The target was a Knr4/Smi1-like domain-containing protein from Bacillota.

Target sequence: MVIDMNNISWKRVKPLQNSIEEFEKEQGLTIPNVLKELIQLHNGGRPSPNIFSTLSGKEVEMKALLSYNKQDIENIYKVIGYFKEQFNGKLLPFATEPSGDYFCLNLNNLSIVYWEHETNEISEVAKYGDSAYASFGLRNDES

Starting nanobody, numbered sequentially along the chain: EVQLVESGGGLVQAGGSLRLSCVASGITDNTYVMAWYRQPPGNERDWVATISNRYISYADSVKGRFTVSRDNAKNTLYLQMNSLEPEDTATYYCWDTKRLIWGQGTLVTVSS

Here is the predicted structure of the unmutated complex.
Amino acid sequence: MVIDMNNISWKRVKPLQNSIEEFEKEQGLTIPNVLKELIQLHNGGRPSPNIFSTLSGKEVEMKALLSYNKQDIENIYKVIGYFKEQFNGKLLPFATEPSGDYFCLNLNNLSIVYWEHETNEISEVAKYGDSAYASFGLRNDES
Amino acid sequence: EVQLVESGGGLVQAGGSLRLSCVASGITDNTYVMAWYRQPPGNERDWVATISNRYISYADSVKGRFTVSRDNAKNTLYLQMNSLEPEDTATYYCWDTKRLIWGQGTLVTVSS
């Protein structure tokens, strides 16, 4: 019944100080369950392994999950406004990259995409259900 | 009023075992996500483990030695701590992620 998530090591996990429901209400967004579970388990955490490849073969580094605590330095509240405006609410940022890029969920299909801040380019990293999807600590909701 | 009360702490020799309990009282609905944190003397609270209805996750420093479990009928969260090391010395707190509340803590001291 309870699955042990032991293939990813997490550091600096921060206890939630603001509810995910509060974020959803304030922003007018619904957080997908796959991400909501990751936030509840590992809010603001830094994963290892943290090097991933886009589908085109570019290596990208994840630094930390965005925290849902307004007081934390790298928090979702600081960035969500830009993504709502720029992408019409279709991309949800969920993790930082050391140079200022973000990992995002495409809210239409739950794919993981990588957004480059200097070029505004979007690269696909994993489709929902791919084996690489679980490498982010994200899991299918059913079965 | 909801309260979390930890118990089971104490003094133990290195290599020993303890089981901590966290009883949630005053709850009118099920607790979905709970966690253990610990605060070593003079340090910040560090994450130990989290359990949800579907998943369980541990910090690297405790994997293989600590086991978190939950008895929902008793509204009780457990932490079984085996192979204790002096570095495990801390006040252990349970945390309710839904209600955003801490317990009062229970002190674990591991001697050499």

All structures here were predicted, and every binding outcome was computed from their interfaces rather than measured.

The first step combined V33N in CDR1 with N53F and I56Y in CDR2, and the modelled interaction became much weaker. Binder Val33 had rested against target Gln40, while Asn53 only grazed the target's N-terminus. Ile56 had lain against target Val2 and paired its backbone with target Ile3. The variant had no reliable placement, so the loss could not be traced to one substitution, and the starting design remained the baseline.

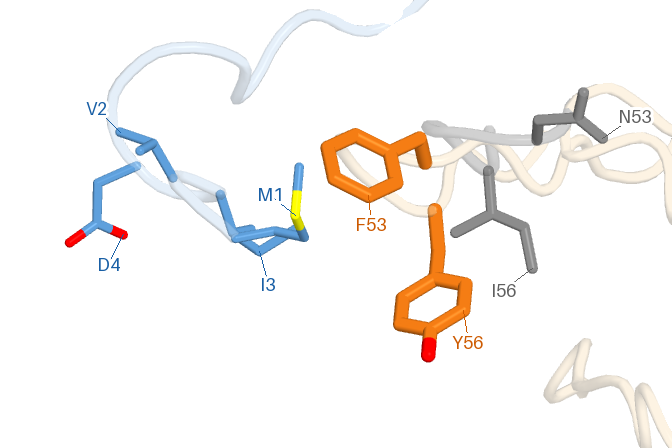
I56Y and N53F beside target Met1 to Asp4, with old side chains in gray, new ones in orange and target residues in blue. Only one of the repeated predictions is pictured each time, with dashes for its possible hydrogen bonds; the text counts only contacts that most of the models share.

S52P and Y55Q, both in CDR2, were strongly disfavored by the calculation. Binder Ser52 had made little contact, but Tyr55 had nestled among target Ile3, Glu37, Leu41 and Arg139. No dependable pose emerged. Glutamine may have covered that partly hydrophobic patch poorly, or proline may have distorted the loop.

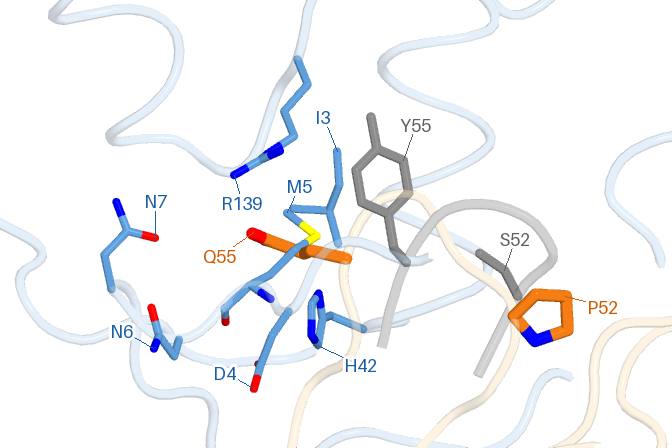
Y55Q and S52P, laid onto the earlier pose, near target Ile3, Met5, His42 and Arg139.

With T97Q alone, in CDR3, the nanobody was predicted to bind more tightly, and this became the baseline. Both threonine and glutamine leaned on target Leu16, while binder Leu100 shifted from target Leu16 and Asn18 to Gln17. Glutamine's longer reach may have helped, but these contacts did not clearly explain the gain.

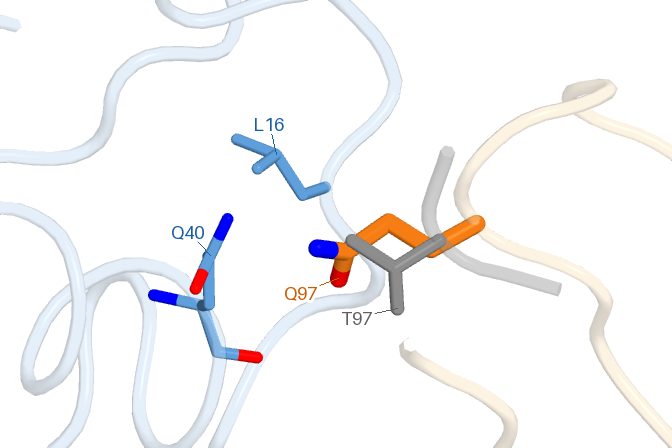
T97Q with target Leu16 and Gln40.

Next came Y55F and S57R in CDR2 with L100T in CDR3, which sharply weakened the modelled interaction. In the baseline, Tyr55 touched target Met5, Leu41 and Arg139, Leu100 touched target Gln17, and Ser57 hydrogen-bonded to target His42. Arginine could be too bulky for the serine's place, though without a trustworthy pose that was only a guess.

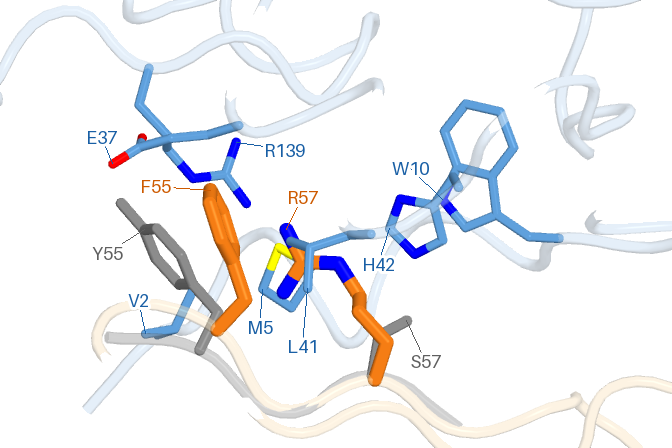
Y55F and S57R, superimposed on the earlier pose, with target Met5, Leu41, His42 and Arg139.

The calculation also heavily disfavored R54S, S57P and L100R together, and could not place the variant with confidence. Arg54, in the binder's CDR2, had formed salt bridges with target Glu37 and Asp141, which serine cannot make. Proline lacks the hydroxyl that Ser57 could offer target His42, and L100R put a charge where leucine had met target Gln17. Any of these could have mattered.

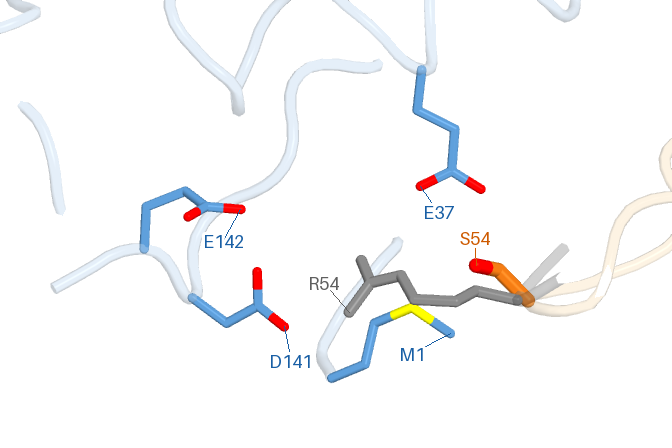
R54S near target Glu37, Asp141 and Glu142.

A variant carrying S52G, R54I and L100A was predicted to bind far more weakly. Binder Ile54 packed against target Ile3 and made backbone hydrogen bonds to it and to Glu37, as Tyr55 now also did to target Glu37, but the arginine's salt bridges were gone. Ala100 scarcely reached target Gln17, and position 52 stayed peripheral. The new bonds apparently did not make up for the lost charge pairing, reduced packing or added flexibility.

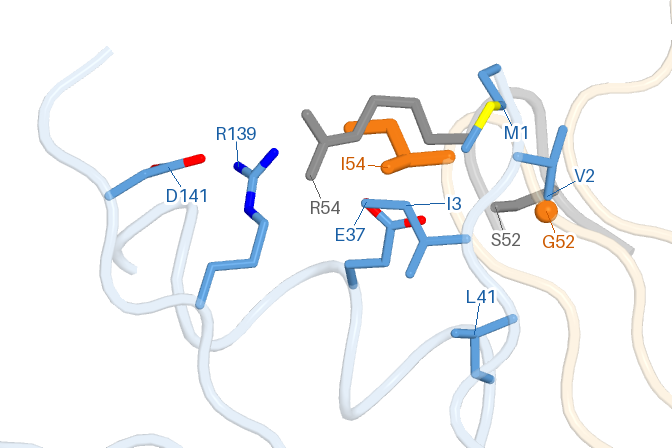
R54I and S52G with target Ile3, Glu37, Leu41 and Asp141.

When S57N was joined by W95V and L100Q in CDR3, the computed interaction became much weaker. The old side chains had contacted target His42, Pro15 and Gln17, respectively. Valine offers proline far less surface than tryptophan does, and asparagine has a different hydrogen-bonding geometry from serine, but there was no convincing pose in which to check either idea.

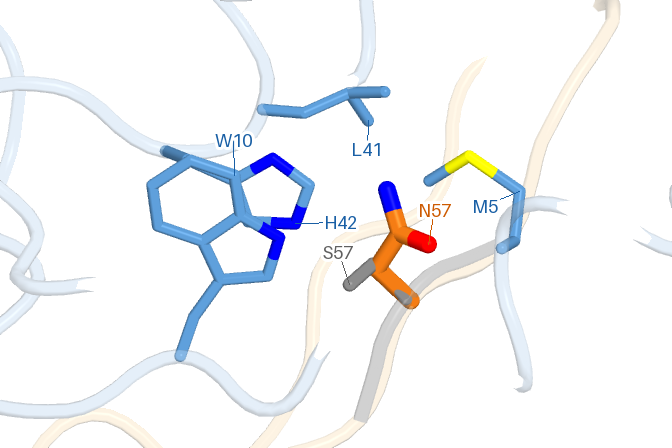
S57N, laid onto the earlier pose, among target Met5, Trp10, Leu41 and His42.

T50N, Y55F and A59Y, all in CDR2, were strongly disfavored in the model. Binder Thr50 and Tyr55 had both pressed on target Leu41, while Ala59 just brushed target Trp10. The variant's position was uncertain. A more polar residue beside the leucine, or a large ring in place of alanine, might have fitted badly, and the effect of losing the tyrosine hydroxyl could not be separated out.

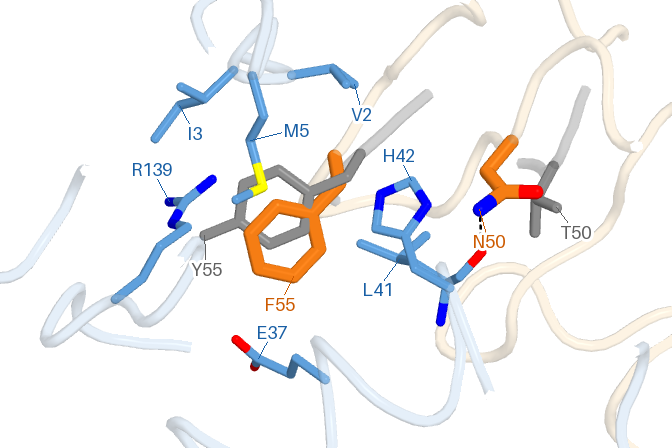
Y55F and T50N with target Met5, Glu37, Leu41 and His42.

Predicted binding fell steeply with R54K, Y55H and L100I, and no settled pose was found. Lysine kept the charge that had paired with target Glu37 and Asp141, but not arginine's broad hydrogen-bonding group. Histidine offered target Met5 and Leu41 a smaller, more polar ring, and isoleucine changed the branching next to target Gln17. Even these fairly conservative changes seemed too much in combination.

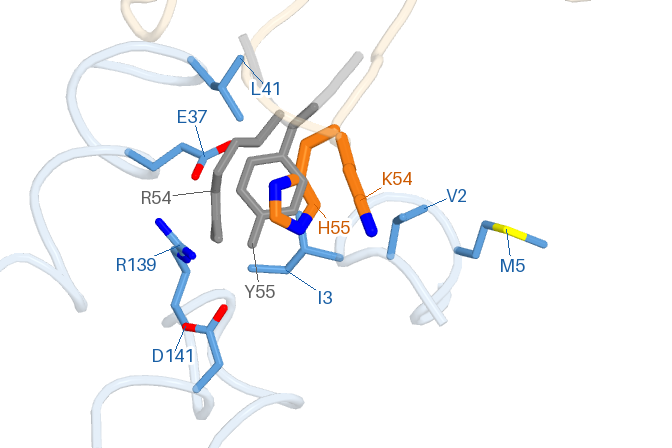
Y55H and R54K near target Met5, Glu37, Leu41 and Asp141.

On its own, I56S left the modelled interaction about the same and was not carried forward. Binder Ile56 had no consistent partner in this baseline, whereas Ser56 paired its backbone with target Ile3 and Met5. Binder Ile51 gained contact with target Val2, and Gln97 with target Gln40, while framework Asp60 lost its packing against target Ser9. The added contacts brought no clear net benefit.

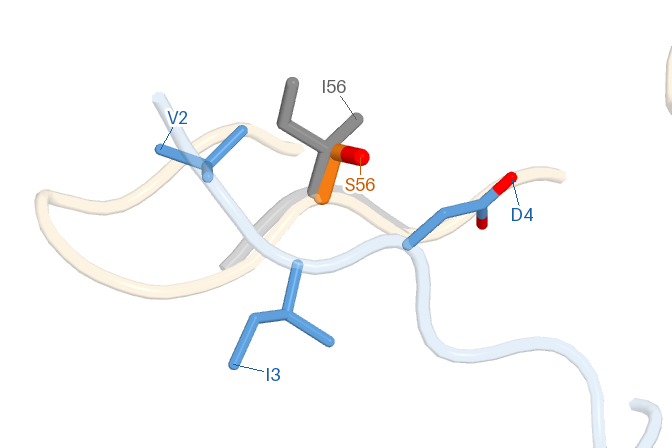
I56S beside target Val2, Ile3 and Asp4.

Pairing R54Q with Y55F made the modelled interaction weaker. Binder Phe55 kept the tyrosine's contacts and added target Ile3 and Glu37. Gln54 made a backbone hydrogen bond with target Ile3 but could form no salt bridges. Since the ring remained well seated, losing the arginine seemed the likelier cost, although neither substitution was tested alone.

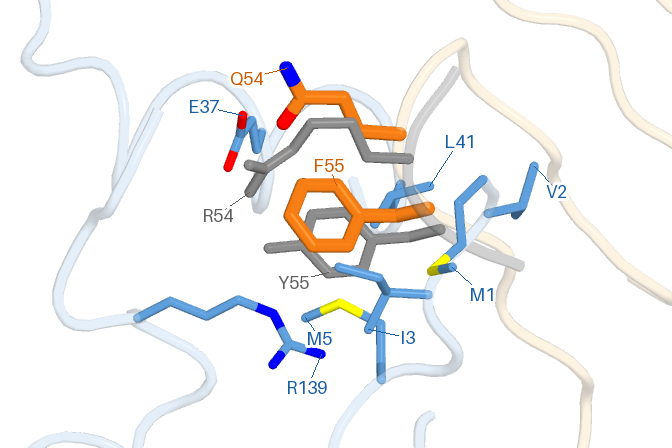
Y55F and R54Q with target Ile3, Met5, Glu37, Leu41 and Arg139.

Y55I, I56S and W95L together were strongly favored by the calculation, and all three entered the baseline. Binder Ile55 held on to target Met5 and Leu41 but not Arg139, Leu95 took over the contact with target Pro15, and Ser56 only skimmed target Asn6. New hydrogen bonds ran from binder Thr50 to the backbone of target Leu41 and from binder Ser52 to target Glu37. Arg54 moved against target Arg139 despite their like charges, while Asp60 and Gln97 lost their packing on target Ser9 and Leu16. Smaller hydrophobic side chains may have let the surfaces settle differently. I56S had been neutral alone, which pointed toward the other substitutions or the combination.

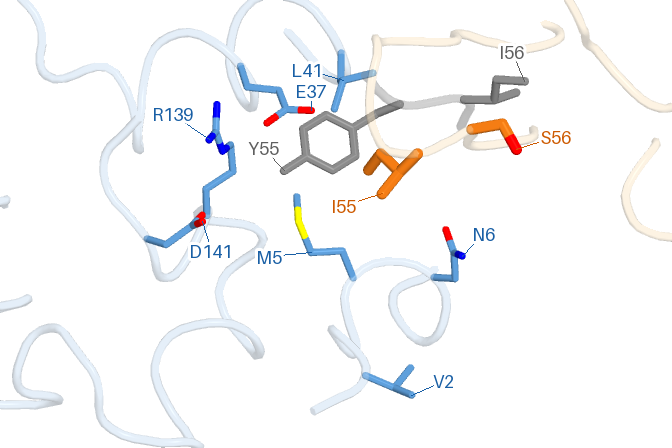
Y55I and I56S near target Met5, Asn6, Glu37 and Leu41.

From there, V33S, R54E and I55E gave a design predicted to bind much more weakly, with no reliable pose. Binder Arg54 had sat close to target Arg139, so reversing its charge might have looked helpful, but target Glu37 and Asp141 lay nearby and could repel both glutamates. The step also removed hydrophobic side chains that had met target Gln40, Met5 and Leu41.

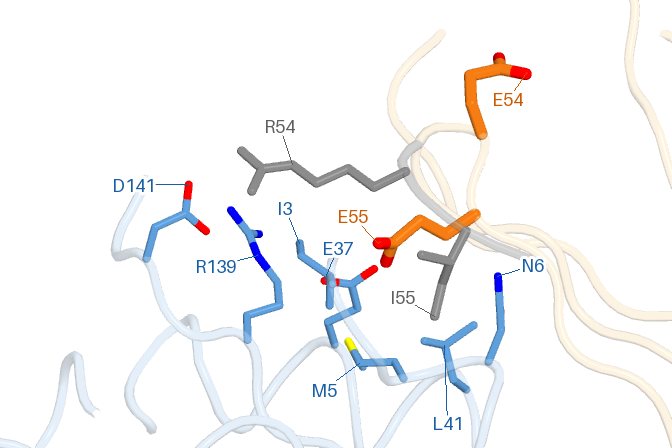
R54E and I55E, superimposed on the earlier pose, with target Met5, Glu37, Arg139 and Asp141.

Introducing methionines through I51M, L95M and L100M greatly weakened the computed interaction. Binder Ile51 had hardly touched target Leu41, but Leu95 had covered target Pro15, and Leu100 had stretched along target Leu16 to Ser19. Flexible methionine may have reproduced those branched shapes poorly, though the pose was too uncertain to tell.

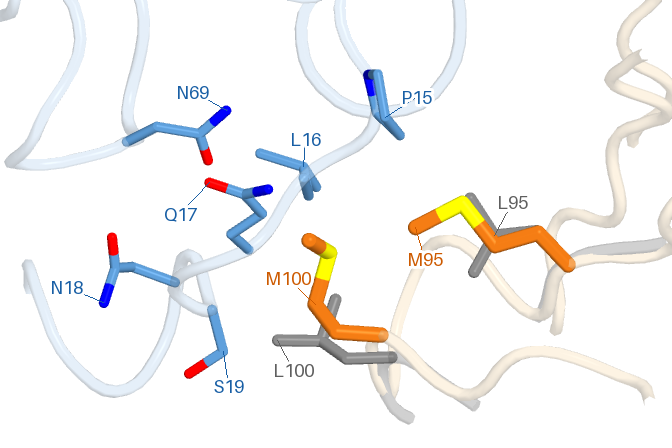
L100M and L95M, laid onto the earlier pose, along target Pro15 to Ser19.

The CDR2 substitutions T50Y, S52T and R54L were heavily disfavored in the prediction. Binder Thr50 had hydrogen-bonded to the backbone of target Leu41 and Ser52 to target Glu37, while Arg54 lay against target Arg139. A tyrosine in the threonine's close-fitting site was a plausible source of crowding, but no credible pose was available to confirm it.

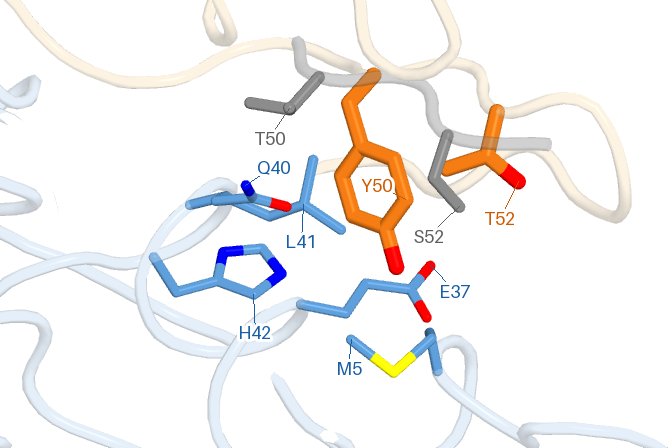
T50Y and S52T with target Glu37, Gln40, Leu41 and His42.

S52T with I55F made the modelled interaction stronger, and the pair joined the baseline. Binder Thr52 traded the serine's hydrogen bond to target Glu37 for packing on Leu41, and Phe55 extended beyond target Met5 and Leu41 to Ile3, Glu37 and Arg139. Arg54 left target Arg139 for Glu37 and a backbone pairing with Ile3. Binder Ile51 reached target Val2, although Thr50 lost its hydrogen bond. Broader coverage of the patch probably outweighed the lost bonds, with the credit belonging to the pair.

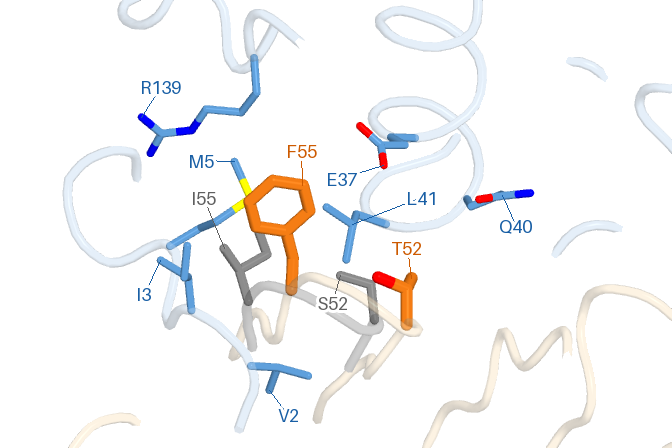
I55F and S52T among target Ile3, Met5, Glu37, Leu41 and Arg139.

S56T made no appreciable difference to predicted binding, so serine stayed. Binder Ser56 had paired its backbone with target Ile3 and Met5 and hydrogen-bonded to Asp4. Threonine kept only the bond to target Ile3 and picked up packing on target Val2, which binder Ile51 lost. These exchanges seemed to balance out.

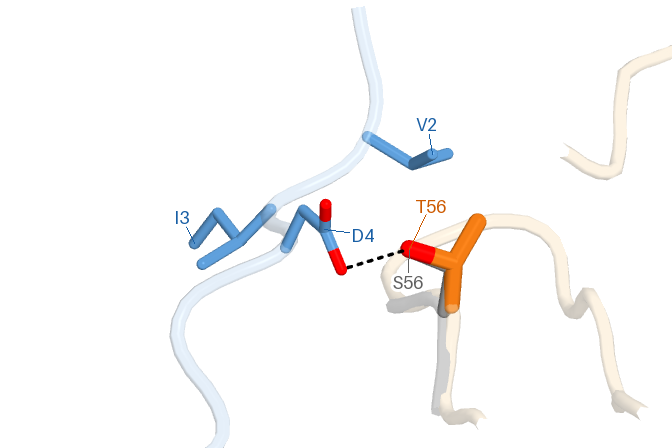
S56T beside target Val2, Ile3 and Asp4.

The best design overall carried S52T, Y55F, I56S, W95L and T97Q. It had a confidently modelled interface and was predicted to bind far more tightly than the starting nanobody.

Final sequence: EVQLVESGGGLVQAGGSLRLSCVASGITDNTYVMAWYRQPPGNERDWVATITNRFSSYADSVKGRFTVSRDNAKNTLYLQMNSLEPEDTATYYCLDQKRLIWGQGTLVTVSS

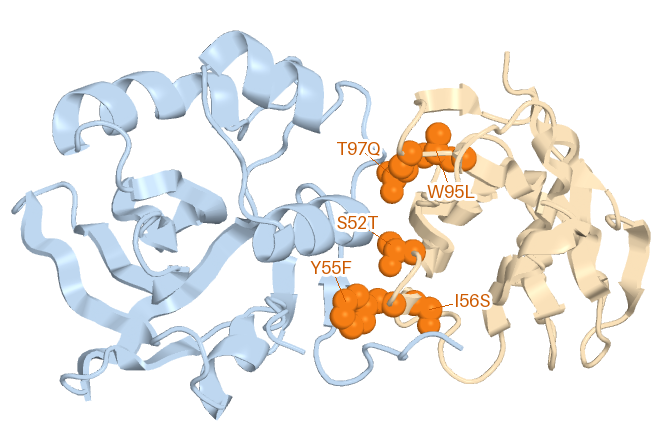
The whole final complex, with the target in pale blue, the binder in pale orange and side chains that differ from the start as orange spheres.

Against this target, the predictions favored a CDR2 that paired its backbone with target Ile3 and Met5 and covered the patch around Leu41. Binder position 55 did best with a hydrophobic side chain, particularly phenylalanine alongside Thr52, although phenylalanine did not rescue other combinations. Arginine was preferred at 54, where it ended in a salt bridge with target Glu37. Small hydroxyl-bearing residues suited the neighboring sites: Thr50 against target Leu41, Ser57 against target His42, and serine or threonine at 56.

Along the target's Pro15 to Ser19 loop, the calculation favored leucines at binder positions 95 and 100 and glutamine at 97, the only substitution to help on its own, which finally hydrogen-bonded to the backbones of target Leu16 and Gln40. Binder Val33 also met target Gln40. The framework supplied contacts that were never varied, including Tyr37 and Trp102 on target Pro15 and Trp47 on target Val13 and His42.

The predictions disfavored designs that replaced binder Arg54, put glutamine, histidine or glutamate at 55, introduced proline into CDR2, enlarged Thr50 or Ser57, made Val33 polar or exchanged Leu100. Each of those changes came with other substitutions, so they are cautions drawn from combinations rather than rules for single residues.